User: A phenylalanine on a helix sits in the middle of the site this nanobody faces. The target is an HTH HARE-type domain-containing protein from Bacteroidota.

Target sequence: MVEKREYVKRLGVFLHQNGTTMSITELADHLKRNHFKTDSGADYEGGRGTYGFISTTYDWLVAQGQQAEADSVAKAFTKPDGSYAY

Starting nanobody: QVQLQESGGGLVQAGGSLRLSCAASGSSISDDVMGWYRQAPGKQREFVAISIEESTLEAGSVKGRFTISRDNAKNTVYLQMNSLEPEDTAVYYCNVLRGFRIYWGQGTQVTVSA

Folding the sequences together gives this model.
Amino acid sequence: MVEKREYVKRLGVFLHQNGTTMSITELADHLKRNHFKTDSGADYEGGRGTYGFISTTYDWLVAQGQQAEADSVAKAFTKPDGSYAY
Amino acid sequence: QVQLQESGGGLVQAGGSLRLSCAASGSSISDDVMGWYRQAPGKQREFVAISIEESTLEAGSVKGRFTISRDNAKNTVYLQMNSLEPEDTAVYYCNVLRGFRIYWGQGTQVTVSA
Repeated sequence: MVEKREYVKRLGVFLHQNGTTMSITELADHLKRNHFKTDSGADYEGGRGTYGFISTTYDWLVAQGQQAEADSVAKAFTKPDGSYAY
Repeated sequence: QVQLQESGGGLVQAGGSLRLSCAASGSSISDDVMGWYRQAPGKQREFVAISIEESTLEAGSVKGRFTISRDNAKNTVYLQMNSLEPEDTAVYYCNVLRGFRIYWGQGTQVTVSA
């Protein structure tokens, strides 16, 4: 299994470059189905921990010097109202 | 530069199955993110499936009916479509992400009759 932040980076860049987005709920279900866990060991259910995970992934990418990838992640996932989850 | 060629589309009755293939040429796709999108007449192009290494994701509207897979030795990605419905009628496109660029195939028509 690829590391969870690297996974979300690749997913986010793909979605953004395709001009599409994924809801926070779909992302959480996907993370759970692939057995990714929060840092506390819980499932990503109903958006639990998913907002924080997007934010942490963004910060990690910026620290890696990957600003363009971070920006893509910030624009790939949406809240129920359709606005970006980041 | 990678080139993608879809095949396997056609006319099928509701409840039927099709397998789409997307053959890549020019370079290996083994390290790439690959996906399937579809576009029905008068609608926006919509996400169908994505493959990232061993992980896959299918859109909620096709979950449990469609499966993306790949065979890196054949440089090919597949979309197995089961329990087809008339609403699945669309042009299906495969694509690949390299860096920040998406490379698209030409599309293959899938038509599901009632």

How do they meet?

Reply: That phenylalanine is the target's Phe14, surrounded by the binder's Val33, Tyr37, Ile50, Asn95, Leu97 and Ile102. The binder's CDR2 loop covers target Tyr7, Arg10 and Leu11, while CDR3 reaches Val13, Gln17 and Asn18. Numbering runs sequentially along each chain, without an antibody scheme. Every structure and binding outcome here is computed, and nothing is measured.

User: Taking the best design so far as the parent sequence, does the I52F, S55G, F100N variant outperform it?

Reply: No, it is predicted to underperform. In CDR3, Phe100 lies against target Val13, Gln17, Ala68 and Glu69. Asn100 gains a hydrogen bond to Glu69 but gives up that packing, a plausible cost. In CDR2, Phe52 keeps isoleucine's partners, Gly55 only grazes target Tyr7, and Glu53 loses its salt bridge to target Arg10.

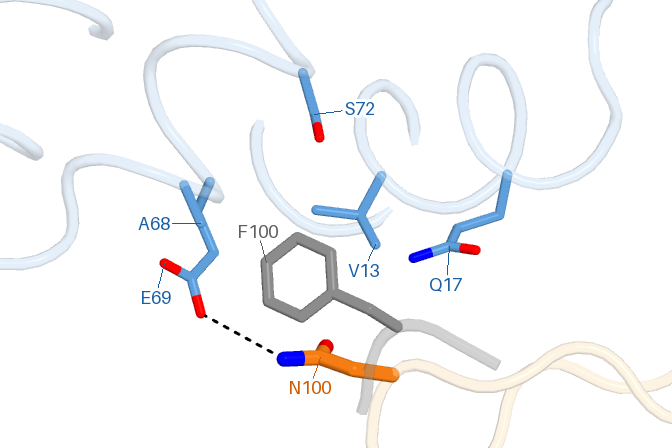
F100N beside target Val13, Gln17, Ala68 and Glu69, with the old side chain gray, the new one orange and target residues blue. Only one of the repeated predictions is pictured each time, with dashes for its possible hydrogen bonds; only those that persist from model to model count as bonds in the text.

User: I50H, F100L and I102T: good idea or bad idea?

Reply: Bad idea; predicted binding drops. His50 loses target Leu11, Leu100 loses Gln17 and Ala68, and Thr102 loses Phe14 and Asn18. Each replacement is smaller or more polar, so thinner hydrophobic coverage probably contributes.

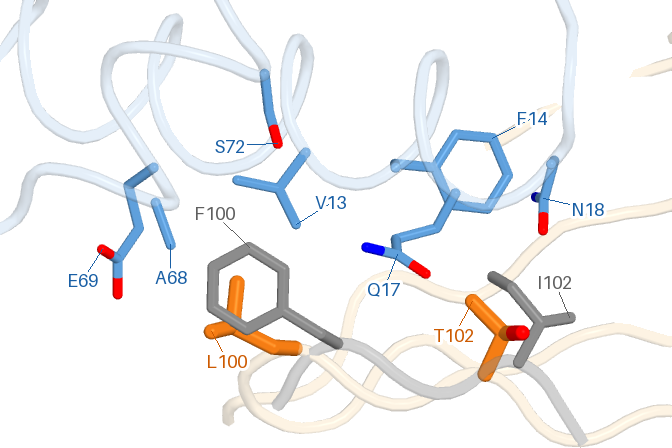
F100L and I102T near target Val13, Phe14, Gln17 and Glu69.

User: Do G35A and S55G reduce the binder's hold?

Reply: No, the modelled hold becomes firmer, and both mutations carry forward. In CDR1, Ala35 adds a methyl group against target Phe14, which glycine hardly reaches. Gly55 gives up serine's packing against target Tyr7 but may let the loop bend more easily. Either could help, despite lost hydrogen bonds from binder Asp31 and Tyr37 to target Arg10 and Thr20.

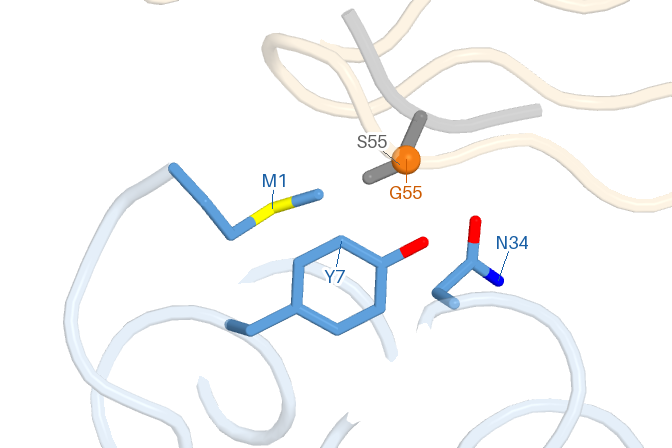
S55G with target Met1, Tyr7 and Asn34.

User: How does a design with I52F and L57M compare in affinity?

Reply: It is predicted to fall far short of the parent sequence. There, Ile52 touches target Tyr7, Arg10 and Leu11, and Leu57, also in CDR2, rests on target His30. The variant has no reliable placement on the target, so contacts cannot explain the drop.

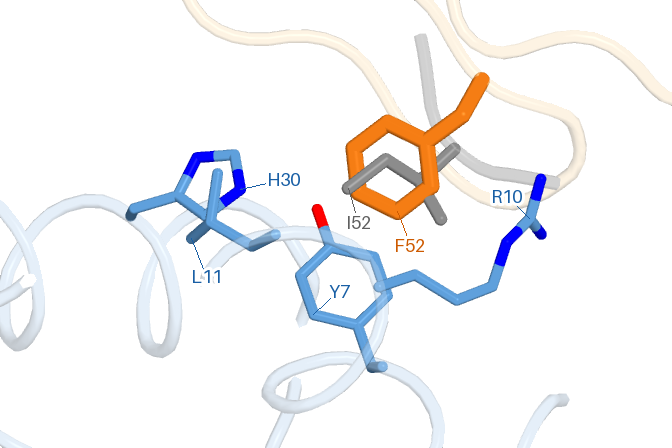
I52F among target Tyr7, Arg10, Leu11 and His30.

User: With M34A, I52F and E53L, is the complex more or less stable?

Reply: More stable in the prediction, and all three join the parent sequence. Phe52 keeps isoleucine's packing partners and adds a backbone hydrogen bond to target Tyr7. Leu53 trades glutamate's salt bridge with target Arg10 for contact with Tyr7, while still touching Val2. Binder position 34 has no steady contact either way, and Asp31 and Tyr37 regain their hydrogen bonds. Nonpolar side chains plausibly suit the Tyr7 ring, though no mutation is isolated.

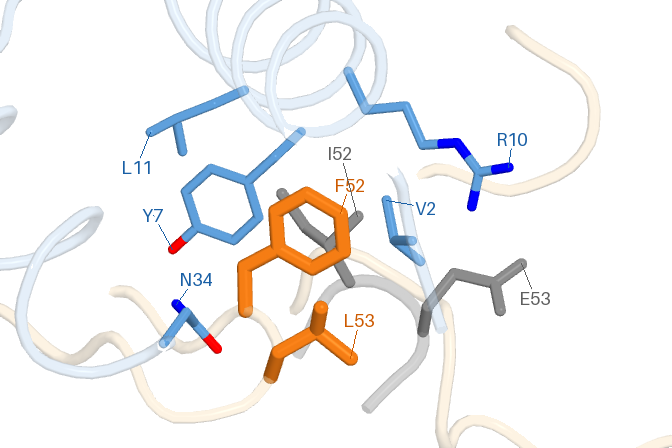
I52F and E53L beside target Val2, Tyr7, Arg10 and Leu11.

User: Characterise the effect of F52I with R98K.

Reply: Strongly unfavourable: computed binding suffers. Ile52 still meets target Tyr7, Arg10 and Leu11 but lacks the backbone bond to Tyr7, and framework residues Tyr37 and Phe47 lose contacts with target Thr20. Neither arginine nor lysine at binder position 98 steadily touches the target, so the missing ring is the likelier cause.

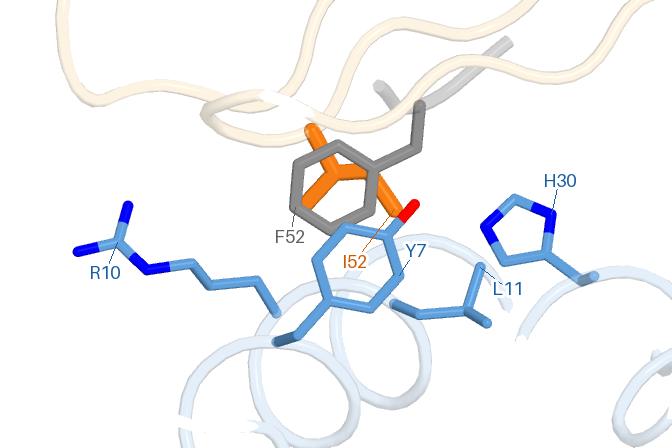
F52I with target Tyr7, Arg10, Leu11 and His30.

User: Is it correct that G55V with N95D outperforms the parent sequence?

Reply: No, it is expected to bind far less well. Val55 presses on target Tyr7 and Asn34, which glycine only brushes, and binder Phe52 loses its bond to Tyr7, suggesting crowding. In CDR3, Asp95 keeps asparagine's hydrogen bond to target Asn18 but loses Phe14. A negative charge may be costly beside that nonpolar ring.

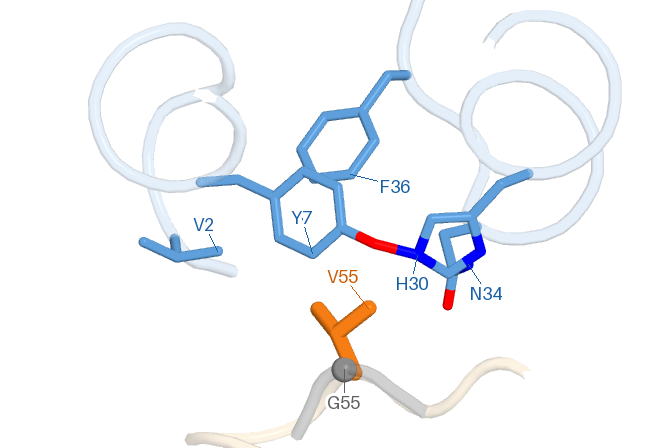
G55V near target Tyr7, His30 and Asn34, with the old binder laid onto the new pose.

User: Are E54L, G55Y and F100V a good idea for binding?

Reply: A bad one; predicted binding drops sharply. Glu54 packs against target Arg33 and Asn34 with backbone bonds to both, whereas Leu54 retains only the Asn34 bond. Tyr55 adds bulk against target His30 and Arg33, and Val100 scarcely reaches target Lys9, phenylalanine's partner in the parent sequence. The new tyrosine contacts apparently cannot offset the losses.

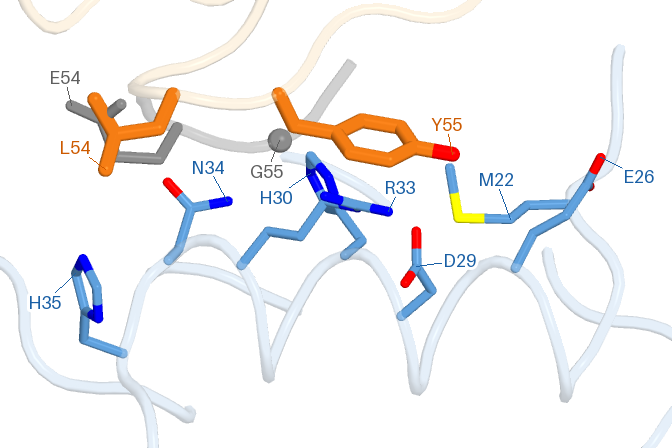
G55Y and E54L beside target His30, Arg33 and Asn34.

User: Do L57I and N95D weaken the hold on the target?

Reply: Yes, the modelled hold is greatly reduced. In the parent sequence, Leu57 lies against target Met22 and Glu26, while Asn95 touches Phe14 and bonds to Asn18. The mutations alter branching and charge with little change in size, but no dependable complex emerges to show which matters.

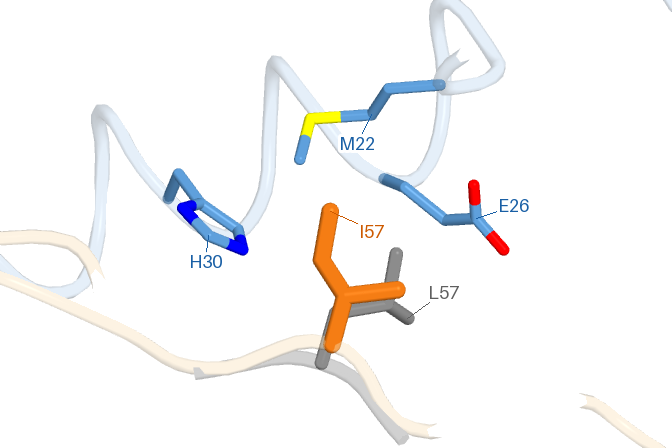
L57I near target Met22, Glu26 and His30, with the variant laid onto the earlier pose.

User: How does L57R with L97Q compare with the parent sequence?

Reply: Its predicted affinity falls far short. CDR3's Leu97 covers target Arg10, Val13 and Phe14, and Leu57 meets Met22 and Glu26. Polar replacements plausibly spoil that packing, although the variant's position is too uncertain to tell.

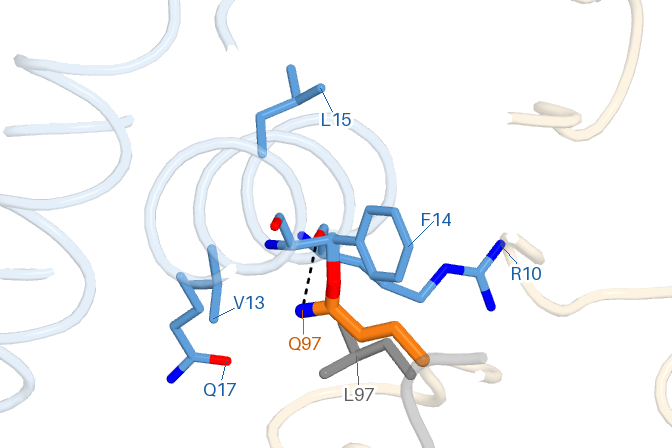
L97Q among target Arg10, Val13, Phe14 and Gln17.

User: If V33P, I50V and L97S go in, is the complex more or less stable?

Reply: Much less stable, as computed. All three positions still touch target Phe14, but CDR1's Pro33 loses Arg10, and Ser97 loses Arg10 and Val13 while gaining a hydrogen bond to Asn18. Reaching Phe14 seems insufficient without covering the helix around it.

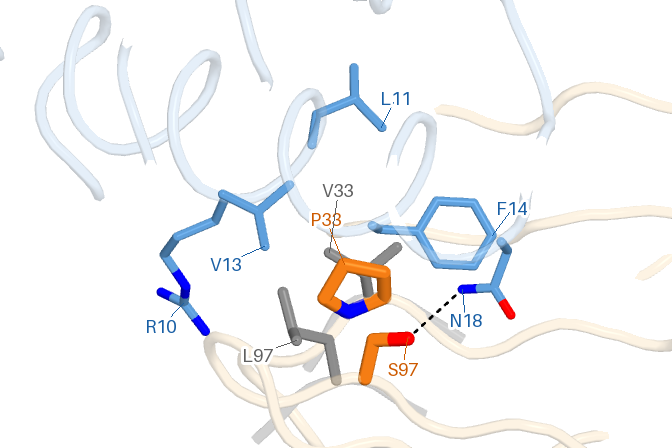
L97S and V33P with target Arg10, Val13, Phe14 and Asn18.

User: What effect do L53F and E54Y have on binding?

Reply: A very unfavourable one in the prediction. Leu53 fits against target Val2 and Tyr7, and Glu54 against target Arg33 and Asn34. Adjacent aromatic rings might overfill this part of CDR2, but there is no trustworthy structure to confirm that.

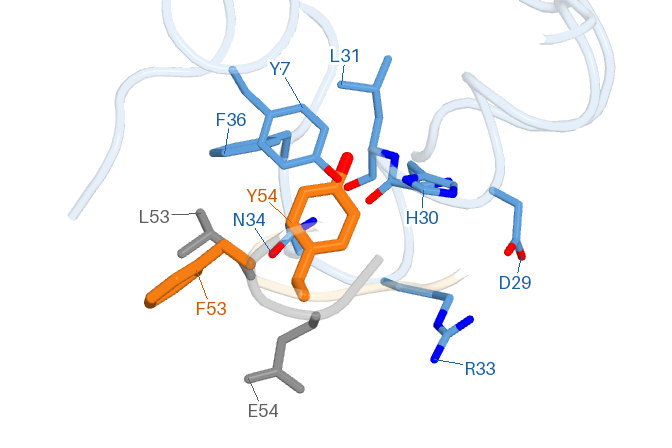
E54Y and L53F near target Tyr7, Arg33 and Asn34, with the variant laid onto the earlier pose.

User: Does a design with F52W and L97R outperform the parent sequence?

Reply: No, it is predicted to underperform badly. Phe52 and Leu97 both lie against target Arg10 in the parent sequence. Tryptophan needs more room, and arginine could bring a like charge close to Arg10. Both explanations are conjecture, since the new contacts are unresolved.

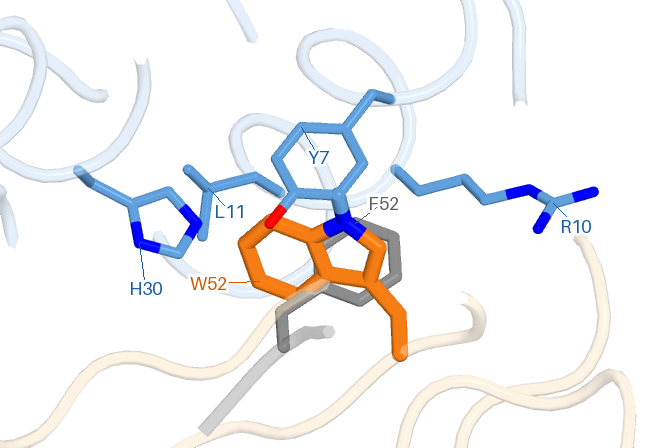
F52W beside target Tyr7, Arg10, Leu11 and His30.

User: D31S plus L57P: good idea or bad?

Reply: Bad; expected affinity falls steeply. CDR1's Asp31 has a backbone bond to target Arg10, which serine could in principle keep. Proline removes the leucine that meets target Met22 and Glu26 and constrains the backbone, so it looks more suspect, though the variant finds no convincing binding mode.

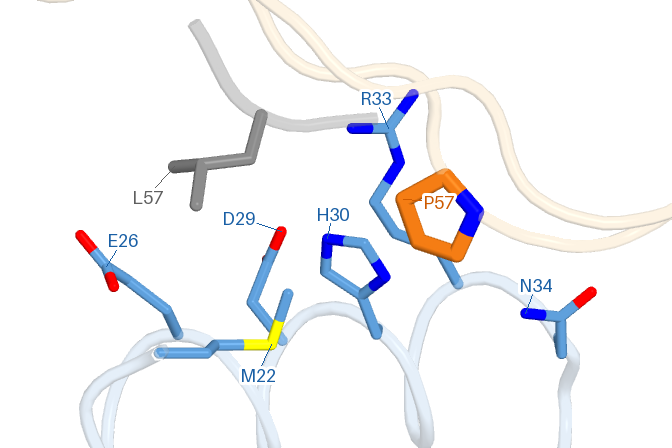
L57P near target Met22, Glu26 and His30, with the variant laid onto the earlier pose.

User: Do F52Y, L53F and G55N loosen the binder's grip?

Reply: Yes, the predicted grip is far weaker. Phe52, Leu53 and Gly55 cluster around target Tyr7, and every replacement is larger. Crowding is a reasonable guess, with no reliable geometry to check it against.

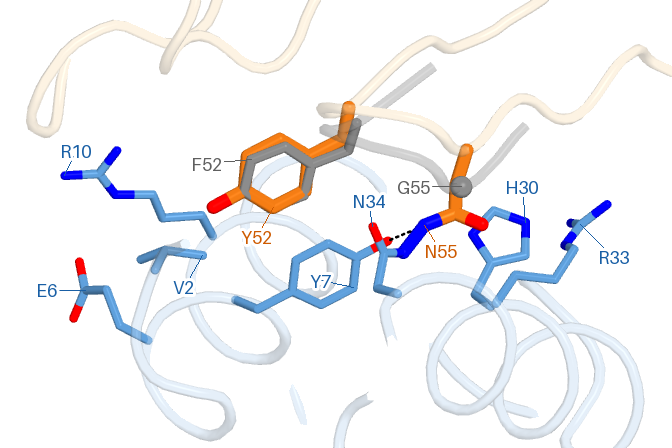
F52Y and G55N with target Tyr7, Arg10, His30 and Asn34.

User: How does the affinity of the D31E, A35G variant compare?

Reply: It is predicted to outperform the parent sequence, and both mutations are kept. Glu31 preserves the backbone bond to target Arg10 and, being one carbon longer, also touches Val2 and hydrogen bonds to the backbone of Met1. Gly35 gives up alanine's packing against target Phe14, while binder Val33 gains Leu11 as Phe52 loses it. Glutamate's reach may explain the gain, but the two changes are not separated.

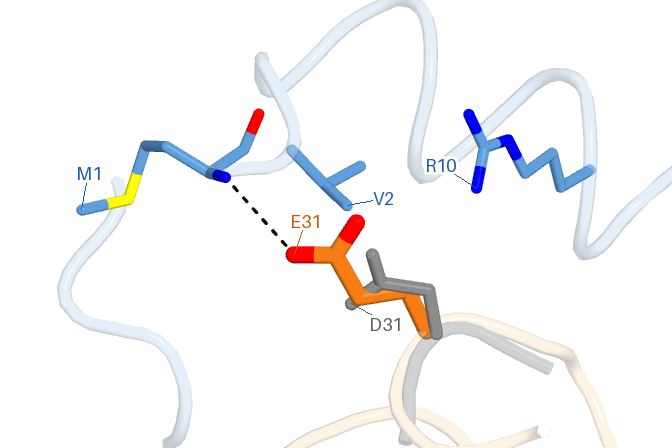
D31E beside target Met1, Val2 and Arg10.

User: Would L53S and L97F make the complex more or less stable?

Reply: Far less stable, by prediction. Serine is probably too small and polar to replace Leu53 against target Val2 and Tyr7, and phenylalanine may not fit Leu97's place by Arg10, Val13 and Phe14. The variant cannot be placed with confidence, so the cause stays open.

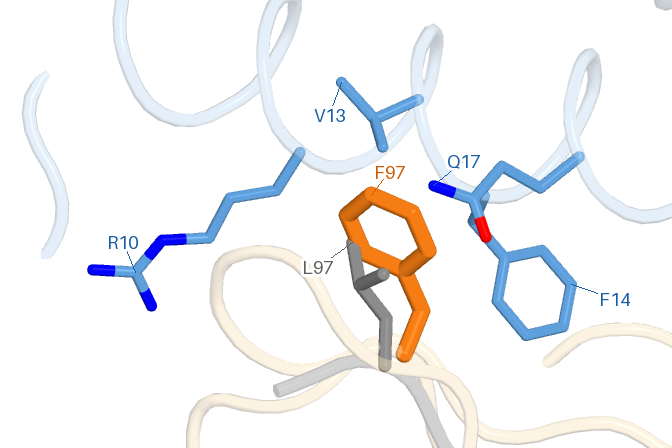
L97F near target Arg10, Val13 and Phe14, with the variant laid onto the earlier pose.

User: Characterise the effect of T56N with I102Y.

Reply: Highly unfavourable: modelled binding suffers. In the parent sequence, CDR2's Thr56 hydrogen bonds to target His30 and Arg33, and CDR3's Ile102 sits against Phe14 and Gln17. Compact, branched side chains may fit these spots better, but the new arrangement is too uncertain to say.

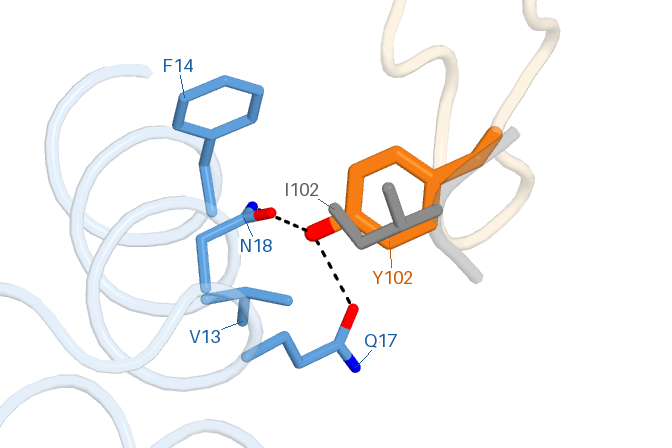
I102Y with target Val13, Phe14, Gln17 and Asn18.

User: Which design is best overall?

Reply: The one carrying D31E, M34A, I52F, E53L and S55G, with position 35 back at glycine. It has a confidently modelled interface and is predicted to bind far better than the starting nanobody.

Its sequence: QVQLQESGGGLVQAGGSLRLSCAASGSSISEDVAGWYRQAPGKQREFVAISFLEGTLEAGSVKGRFTISRDNAKNTVYLQMNSLEPEDTAVYYCNVLRGFRIYWGQGTQVTVSA

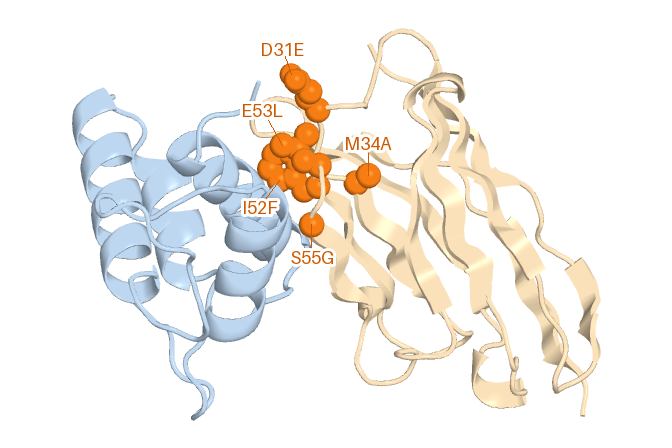
The whole final complex, with the target pale blue, the binder pale orange and side chains that differ from the start as orange spheres.

User: What does this target want from a binder?

Reply: The predictions favour close hydrophobic coverage of target Phe14 and its helix by binder Val33, Ile50, Leu97 and Ile102, with Phe100 extending to target Val13, Ala68 and Glu69. At the edge of that patch, neutral Tyr37 and Asn95 supply hydrogen bonds to target Thr20 and Asn18.

Around target Tyr7, they favour phenylalanine at binder position 52, leucine at 53 and a space-saving glycine at 55. Binder Glu31 reaches the target's N terminus, while Glu54, Thr56 and Leu57 engage the target helix spanning Glu26 to Asn34.

They disfavour replacing Leu57 or Leu97, shrinking Phe100, putting a negative charge at 95 and adding further bulk across 52 to 55. Since every design changes several residues together, these preferences describe combinations more securely than any single mutation.